# Reshaping a minibinder against RatA

The target is the ribosome association toxin RatA from Alphaproteobacteria: MPTHNEIKLLPHRPSQLFDLVSDIEKYPEFLPWCLSVSQISCKQESDHEIIIADMEIGFQFFRETIRTRVILNRPDDNENGGSVEVEYINGPLKYLRNHWLFKPVDMKSCELDFFVEFEFKSILFQQLIGSLFHQAVKKMVLAFEVRAKELFGDD

The starting minibinder is: QLSLESVLNYVEFFLYFVFSEGDPYFREIVKRRFPGPDEEEAVRRLRRETEEEMDRVFEEFIKILLKHLPGVSEEELRFRFSRFKRRVLSQ

Every structure here is computed, and every verdict on binding comes from a prediction rather than a measurement.

## The binder's first and third helices

The first variant combines Y16R, F84Y and R87Q. Binder Y16 rests against target P32, W33 and F59, while F84 meets F59 and R87 grazes it. The predicted result is no net change in binding. R16 keeps only F59 and the other two lose contact, but a new salt bridge from binder D23 to target K139 may compensate. The starting design remains the parent, the baseline that is replaced only when a variant beats it.

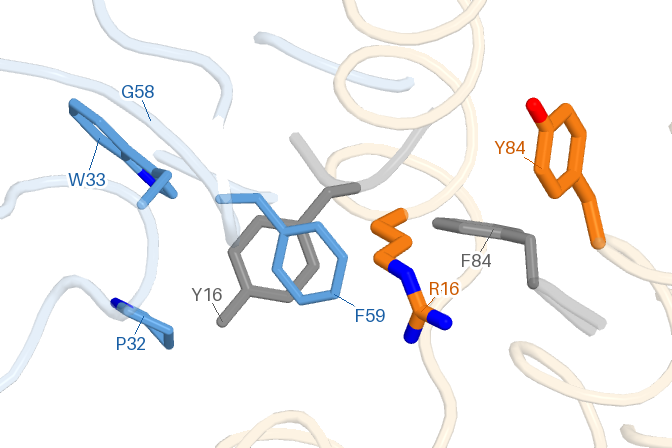
Y16R and F84Y near target P32, W33 and F59, with old side chains gray, new ones orange and target residues blue. In every panel, a dashed line is a polar contact in that particular model; the discussion ignores those that don't recur across predictions.

Next come F19V, K31H and I64Y. F19 skims target Q135 and K139, K31 has no stable partner, and I64 contacts Q127 and L128. Together they should make binding much weaker. Y64 adds a hydrogen bond to target Q127, but binder F14 and V18 lose nonpolar contacts, which may matter more.

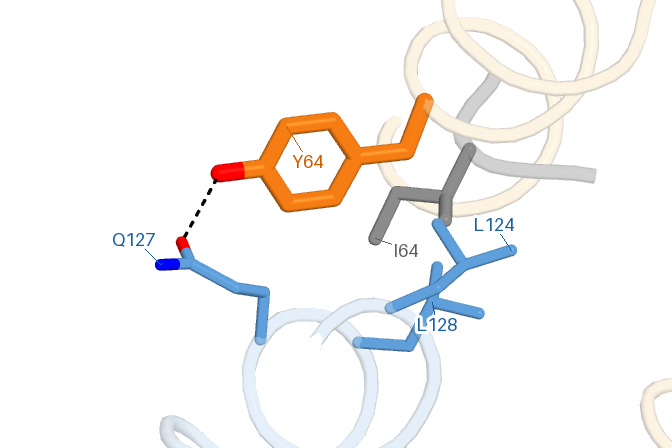
I64Y beside target L124, Q127 and L128.

F13W, V18T and Y25W alter the residues facing target W33 and F62, L132 and A136, and V146, respectively. The parent is predicted to remain the better binder. Both tryptophans reach more of the target, but T18 retains only Q135, losing a backbone hydrogen bond to K139. Polar threonine may suit this largely greasy spot poorly.

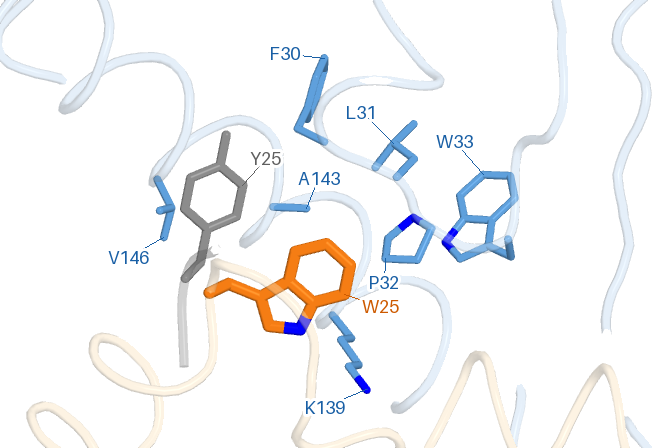
Y25W near target P32, K139, A143 and V146.

Now take Y10W, K31N and L65Q. Y10 lies against target F62 and F125 and hydrogen-bonds to E64, L65 covers L124 and L128, and K31 is free. This variant is a weaker binder in the model. W10 trades its hydrogen bond for wider contact, while Q65 hardly reaches the target. Uncovering the target's leucines is a plausible cost.

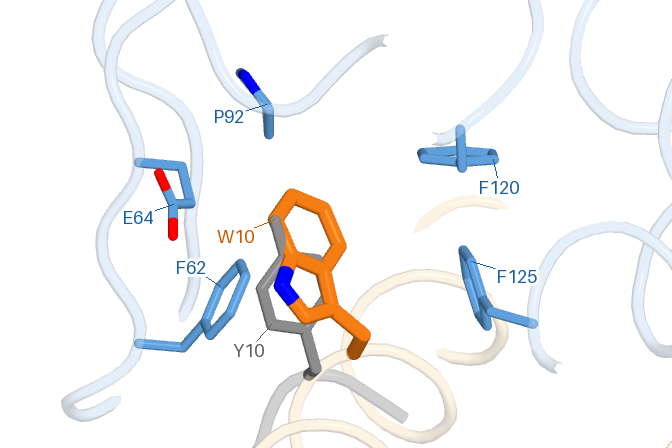
Y10W among target F62, E64, P92, F120 and F125.

Y16H, V57Q and L65E replace the residues touching target W33, L132 and L128, respectively. A large affinity loss is predicted. The binder shifts, with H16 keeping only target F59, Q57 moving to Q127 and E65 to I123. Polar groups probably fit badly against the target's leucine-rich helix.

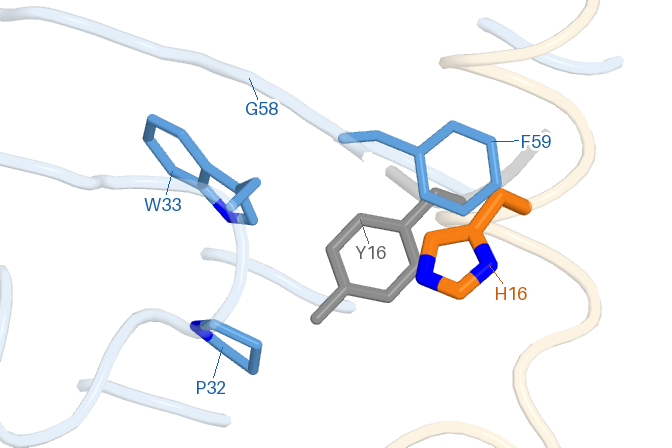
Y16H near target P32, W33 and F59.

L2R and I64L change the binder's contacts with target F125 and with Q127 and L128. No net effect on binding is expected. R2 lets go and L64 keeps only L128, suggesting that the lost contacts are dispensable.

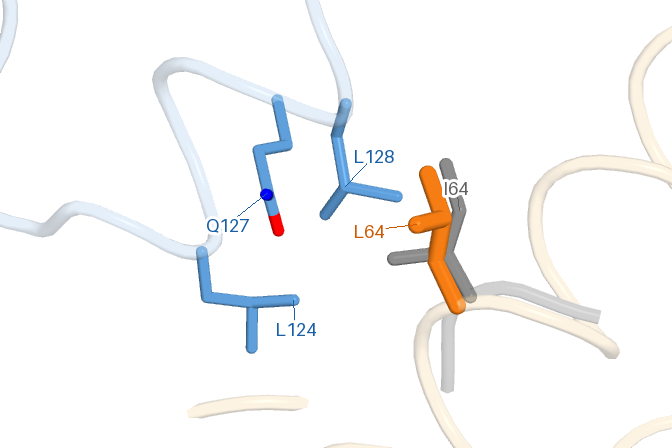
I64L beside target L124, Q127 and L128.

L2R returns with I64T and Y16F, the latter at the tyrosine facing target P32, W33 and F59. Binding should be about the same. F16 preserves all those contacts, so the hydroxyl looks unnecessary, and T64 still reaches target L128.

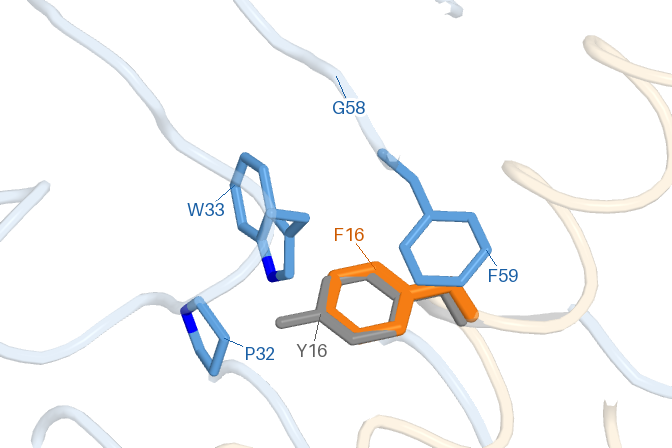
Y16F against target P32, W33 and F59.

Y10W, F13M, F17M and V57I follow. Y10 and F13 share target F62, F17 touches W33 and A136, and V57 meets L132. The parent is predicted to be matched. The methionines and isoleucine keep their predecessors' partners, and W10 spreads further, so this face seems to accept varied nonpolar shapes.

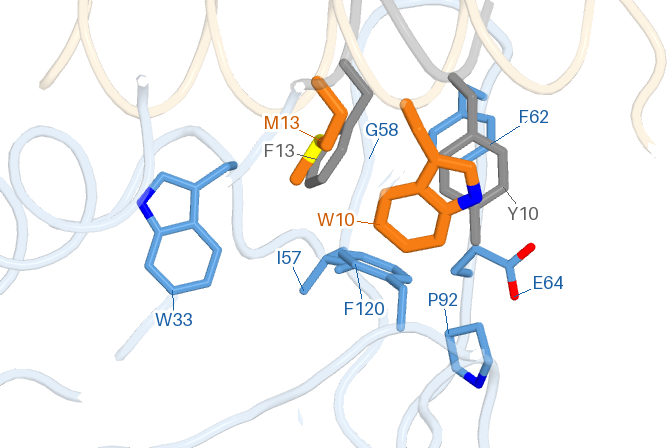
Y10W and F13M near target W33, I57, F62 and F120.

R27P is paired with F61Y. R27 has no lasting target contact, while F61 leans on target L128 and L132. This variant is a stronger binder in the model and becomes the parent. Y61 gives up L132 but stays on L128 and hydrogen-bonds to its backbone. That bond may anchor the ring, although P27, still out of contact, could contribute indirectly.

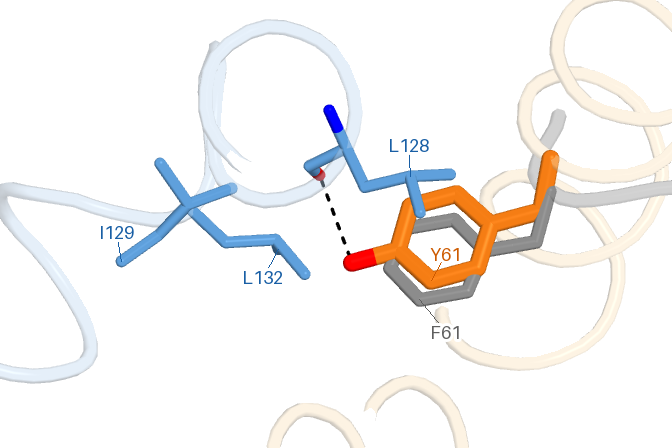
F61Y beside target L128, I129 and L132.

## Around target W33, F62 and L128

The next variant carries F13W, R32E, I64M and L65Q. F13 sits by target W33 and F62, R32 forms a salt bridge with E145, and I64 and L65 cover L128. Predicted affinity falls sharply. W13 loses W33, E32 loses the bridge, and M64 and Q65 both disengage. Several anchors go at once, so none can be singled out.

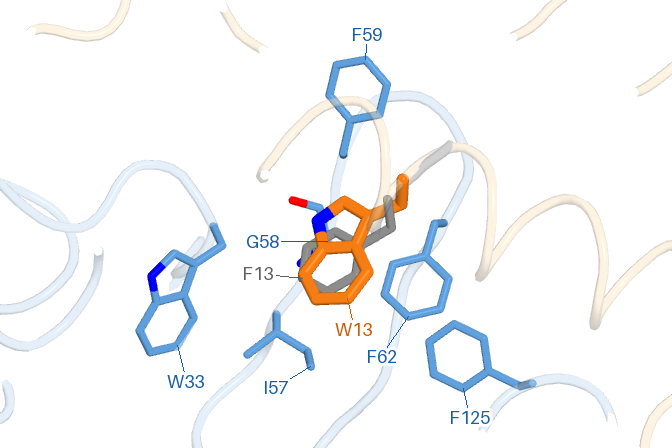
F13W among target W33, I57, F59, F62 and F125.

V7E, F13Y, E60Q and Y61V come next. V7 touches target L124 and F125, F13 contacts W33, E60 brushes S131, and Y61 bonds to the L128 backbone. The expected result is badly impaired binding. E7 loses F125, Y13 loses W33, and V61 cannot form the hydrogen bond. That loss and a charge beside nonpolar residues are both likely costs.

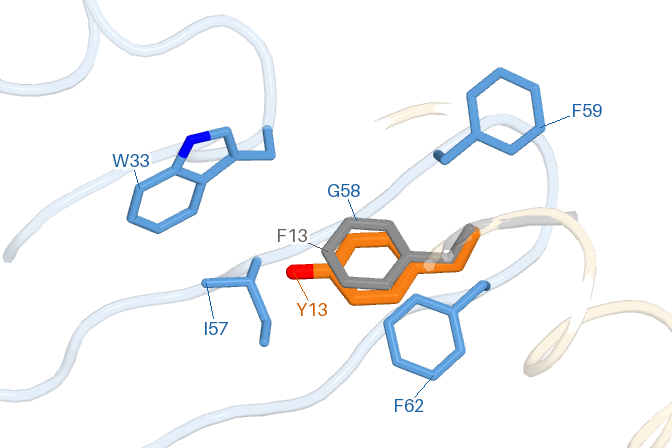
F13Y near target W33, I57 and F62.

Consider Y10L, Y16R, F19H and E28Q. The original residues engage target E64 and F62, W33 and F59, L132, and K149, respectively. These substitutions should weaken binding. The E64 hydrogen bond, the K149 salt bridge and the W33 and L132 contacts disappear. Since Y16R was tolerated earlier, the other three are likelier causes.

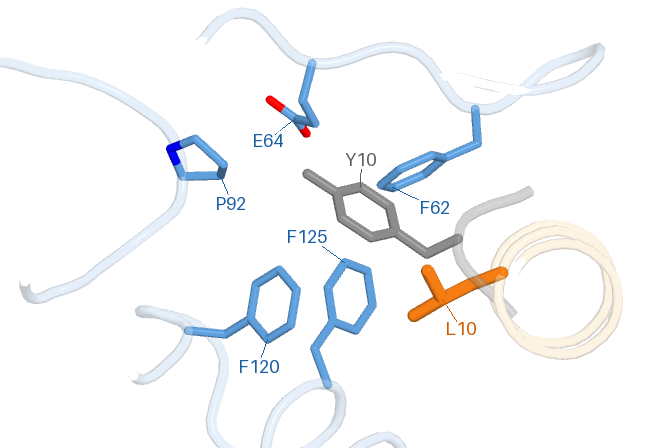
Y10L among target F62, E64 and F125.

N9M, E12M and F19I replace residues that touch target F62, graze F59 and contact L132, respectively. The parent is predicted to be by far the better binder. The model cannot place this variant reliably, so no contacts explain the result. Every variant replacing F19 has fared worse, though none changes it alone.

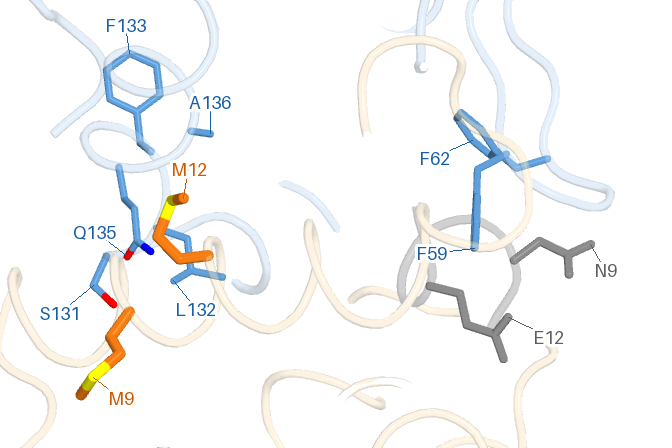
E12M and N9M, with the variant laid onto the parent's pose, near target F59, F62 and L132.

## The loop and helix facing target P32 and K139

D23N and Y25A change a salt bridge to target K139 and a ring lying on K139, A143 and V146. Predicted binding is little different from the parent's. N23 loses the bridge and A25 contacts target L142 instead, so neither original side chain appears essential.

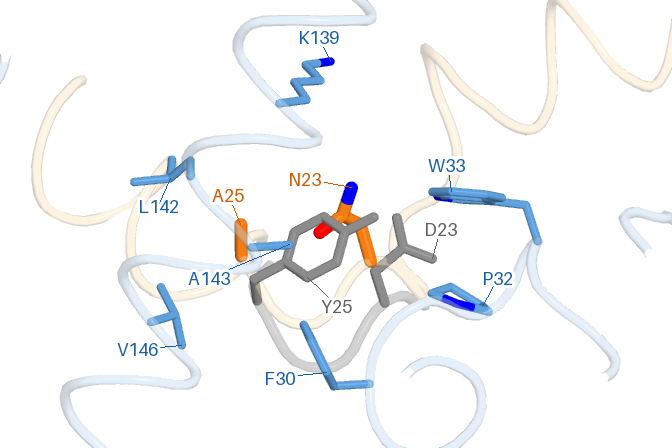
Y25A and D23N near target P32, K139, L142 and V146.

D23N reappears with L2P, N9A and F17V. Besides D23's salt bridge, L2 touches target F125, N9 touches F62, and F17 meets W33, A136 and M140. The model predicts an affinity gain, and all four are carried forward. P2 disengages, N23 keeps P32, A9 keeps F62, and the smaller V17 retains W33 and A136. The contacts thin out and do not explain the gain.

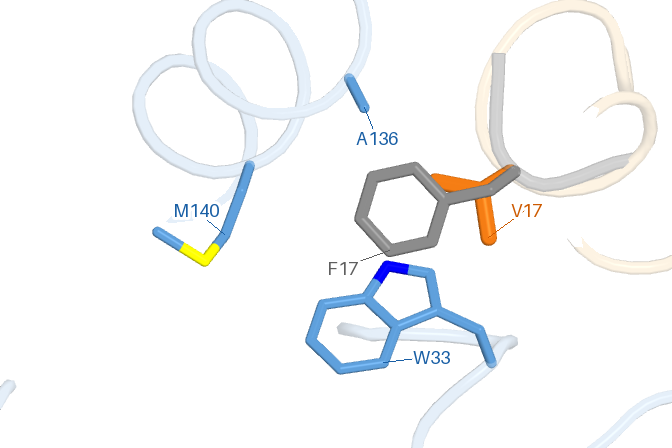
F17V beside target W33, A136 and M140.

On this new parent, E21K joins Y25A. E21 has no regular partner, while Y25 now touches target P32, A143 and V146. Binding is expected to suffer. A25 reaches only target L142, and binder N23 loses P32. K21 makes no contact, though its positive charge may be unwelcome near the target's lysines.

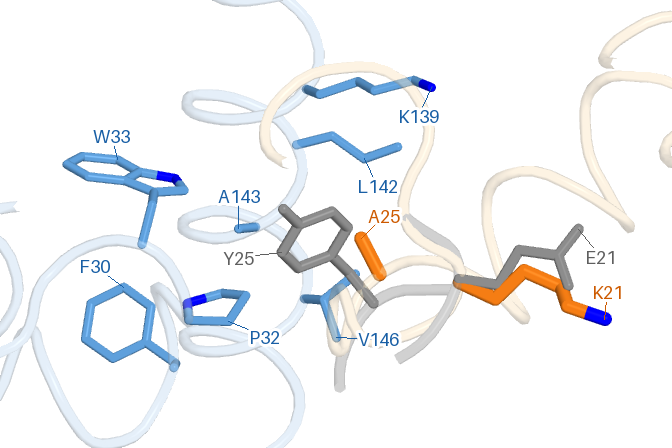
Y25A and E21K near target P32, K139, L142 and V146.

Y25A is then combined with G22E and V30A. Y25 has the same partners, G22 just reaches target P32, and V30 is out of contact. Binding should be tighter, making this the parent. E22 settles against target P32, A25 against K139 and L142, and binder P24 gains A143. Y25A has now accompanied neutral, worse and better outcomes, so its value probably depends on how the neighboring loop fits.

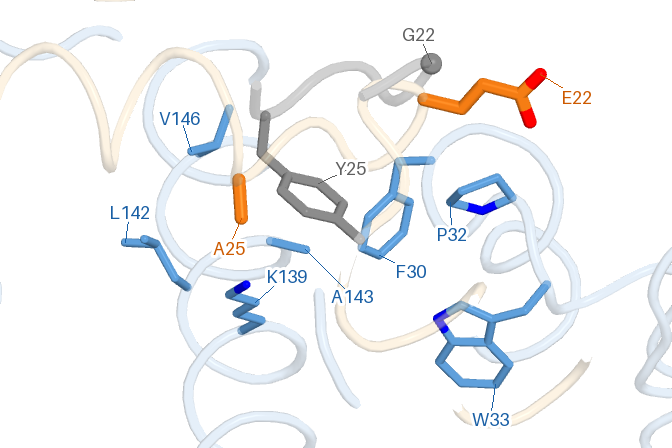
Y25A and G22E near target P32, K139, L142 and A143.

## The patch around target I129

F14L comes with V43Q. F14 spans target F125, I129, L132 and A136, while V43 has no persistent contact. The variant is predicted to match the parent, which is retained. L14 touches target L128 and I129, and binder Y10 moves its hydrogen bond from E64 to the F125 backbone, perhaps offsetting the smaller footprint.

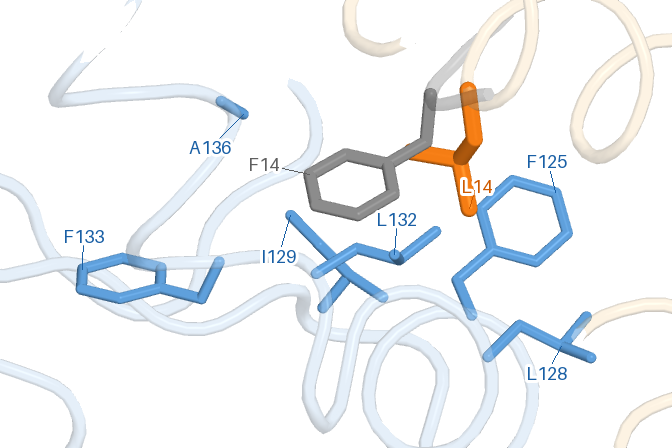
F14L among target F125, L128, I129 and L132.

## What RatA asks of a binder

The best design carries L2P, N9A, F17V, G22E, D23N, Y25A, R27P, V30A and F61Y. It has a confidently modelled interface and is predicted to bind far better than the start: QPSLESVLAYVEFFLYVVFSEENPAFPEIAKRRFPGPDEEEAVRRLRRETEEEMDRVFEEYIKILLKHLPGVSEEELRFRFSRFKRRVLSQ

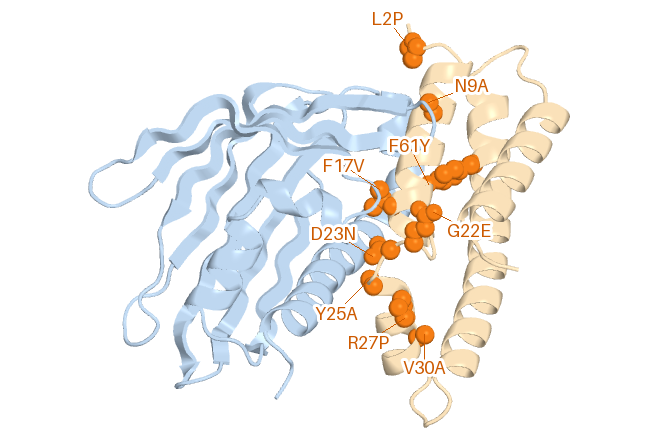
The final complex, with the target pale blue, the binder pale orange and side chains that differ from the start as orange spheres.

The predictions favor a largely nonpolar first helix. Binder positions 10, 13 and 16 present rings to target W33, F59, F62 and F125, with methionine also tolerated at 13. Positions 14, 18 and 19 cover the region around target L132 and A136, and valine suffices at 17.

On the third helix, the predictions favor nonpolar residues at binder 57 and 65, against target L132 and L128, and tyrosine at 61 for its hydrogen bond to the target backbone. At the edge, binder E28 and R32 pair with target K149 and E145, while E22 and a small residue at 25 work together near target P32 and L142.

The changes to avoid, all judged in combination, are polar side chains at binder 7, 18, 57 or 65, tryptophan or tyrosine at 13, replacing F19, and breaking the salt bridges at 28 and 32. Added bulk does not reliably raise predicted affinity against this target.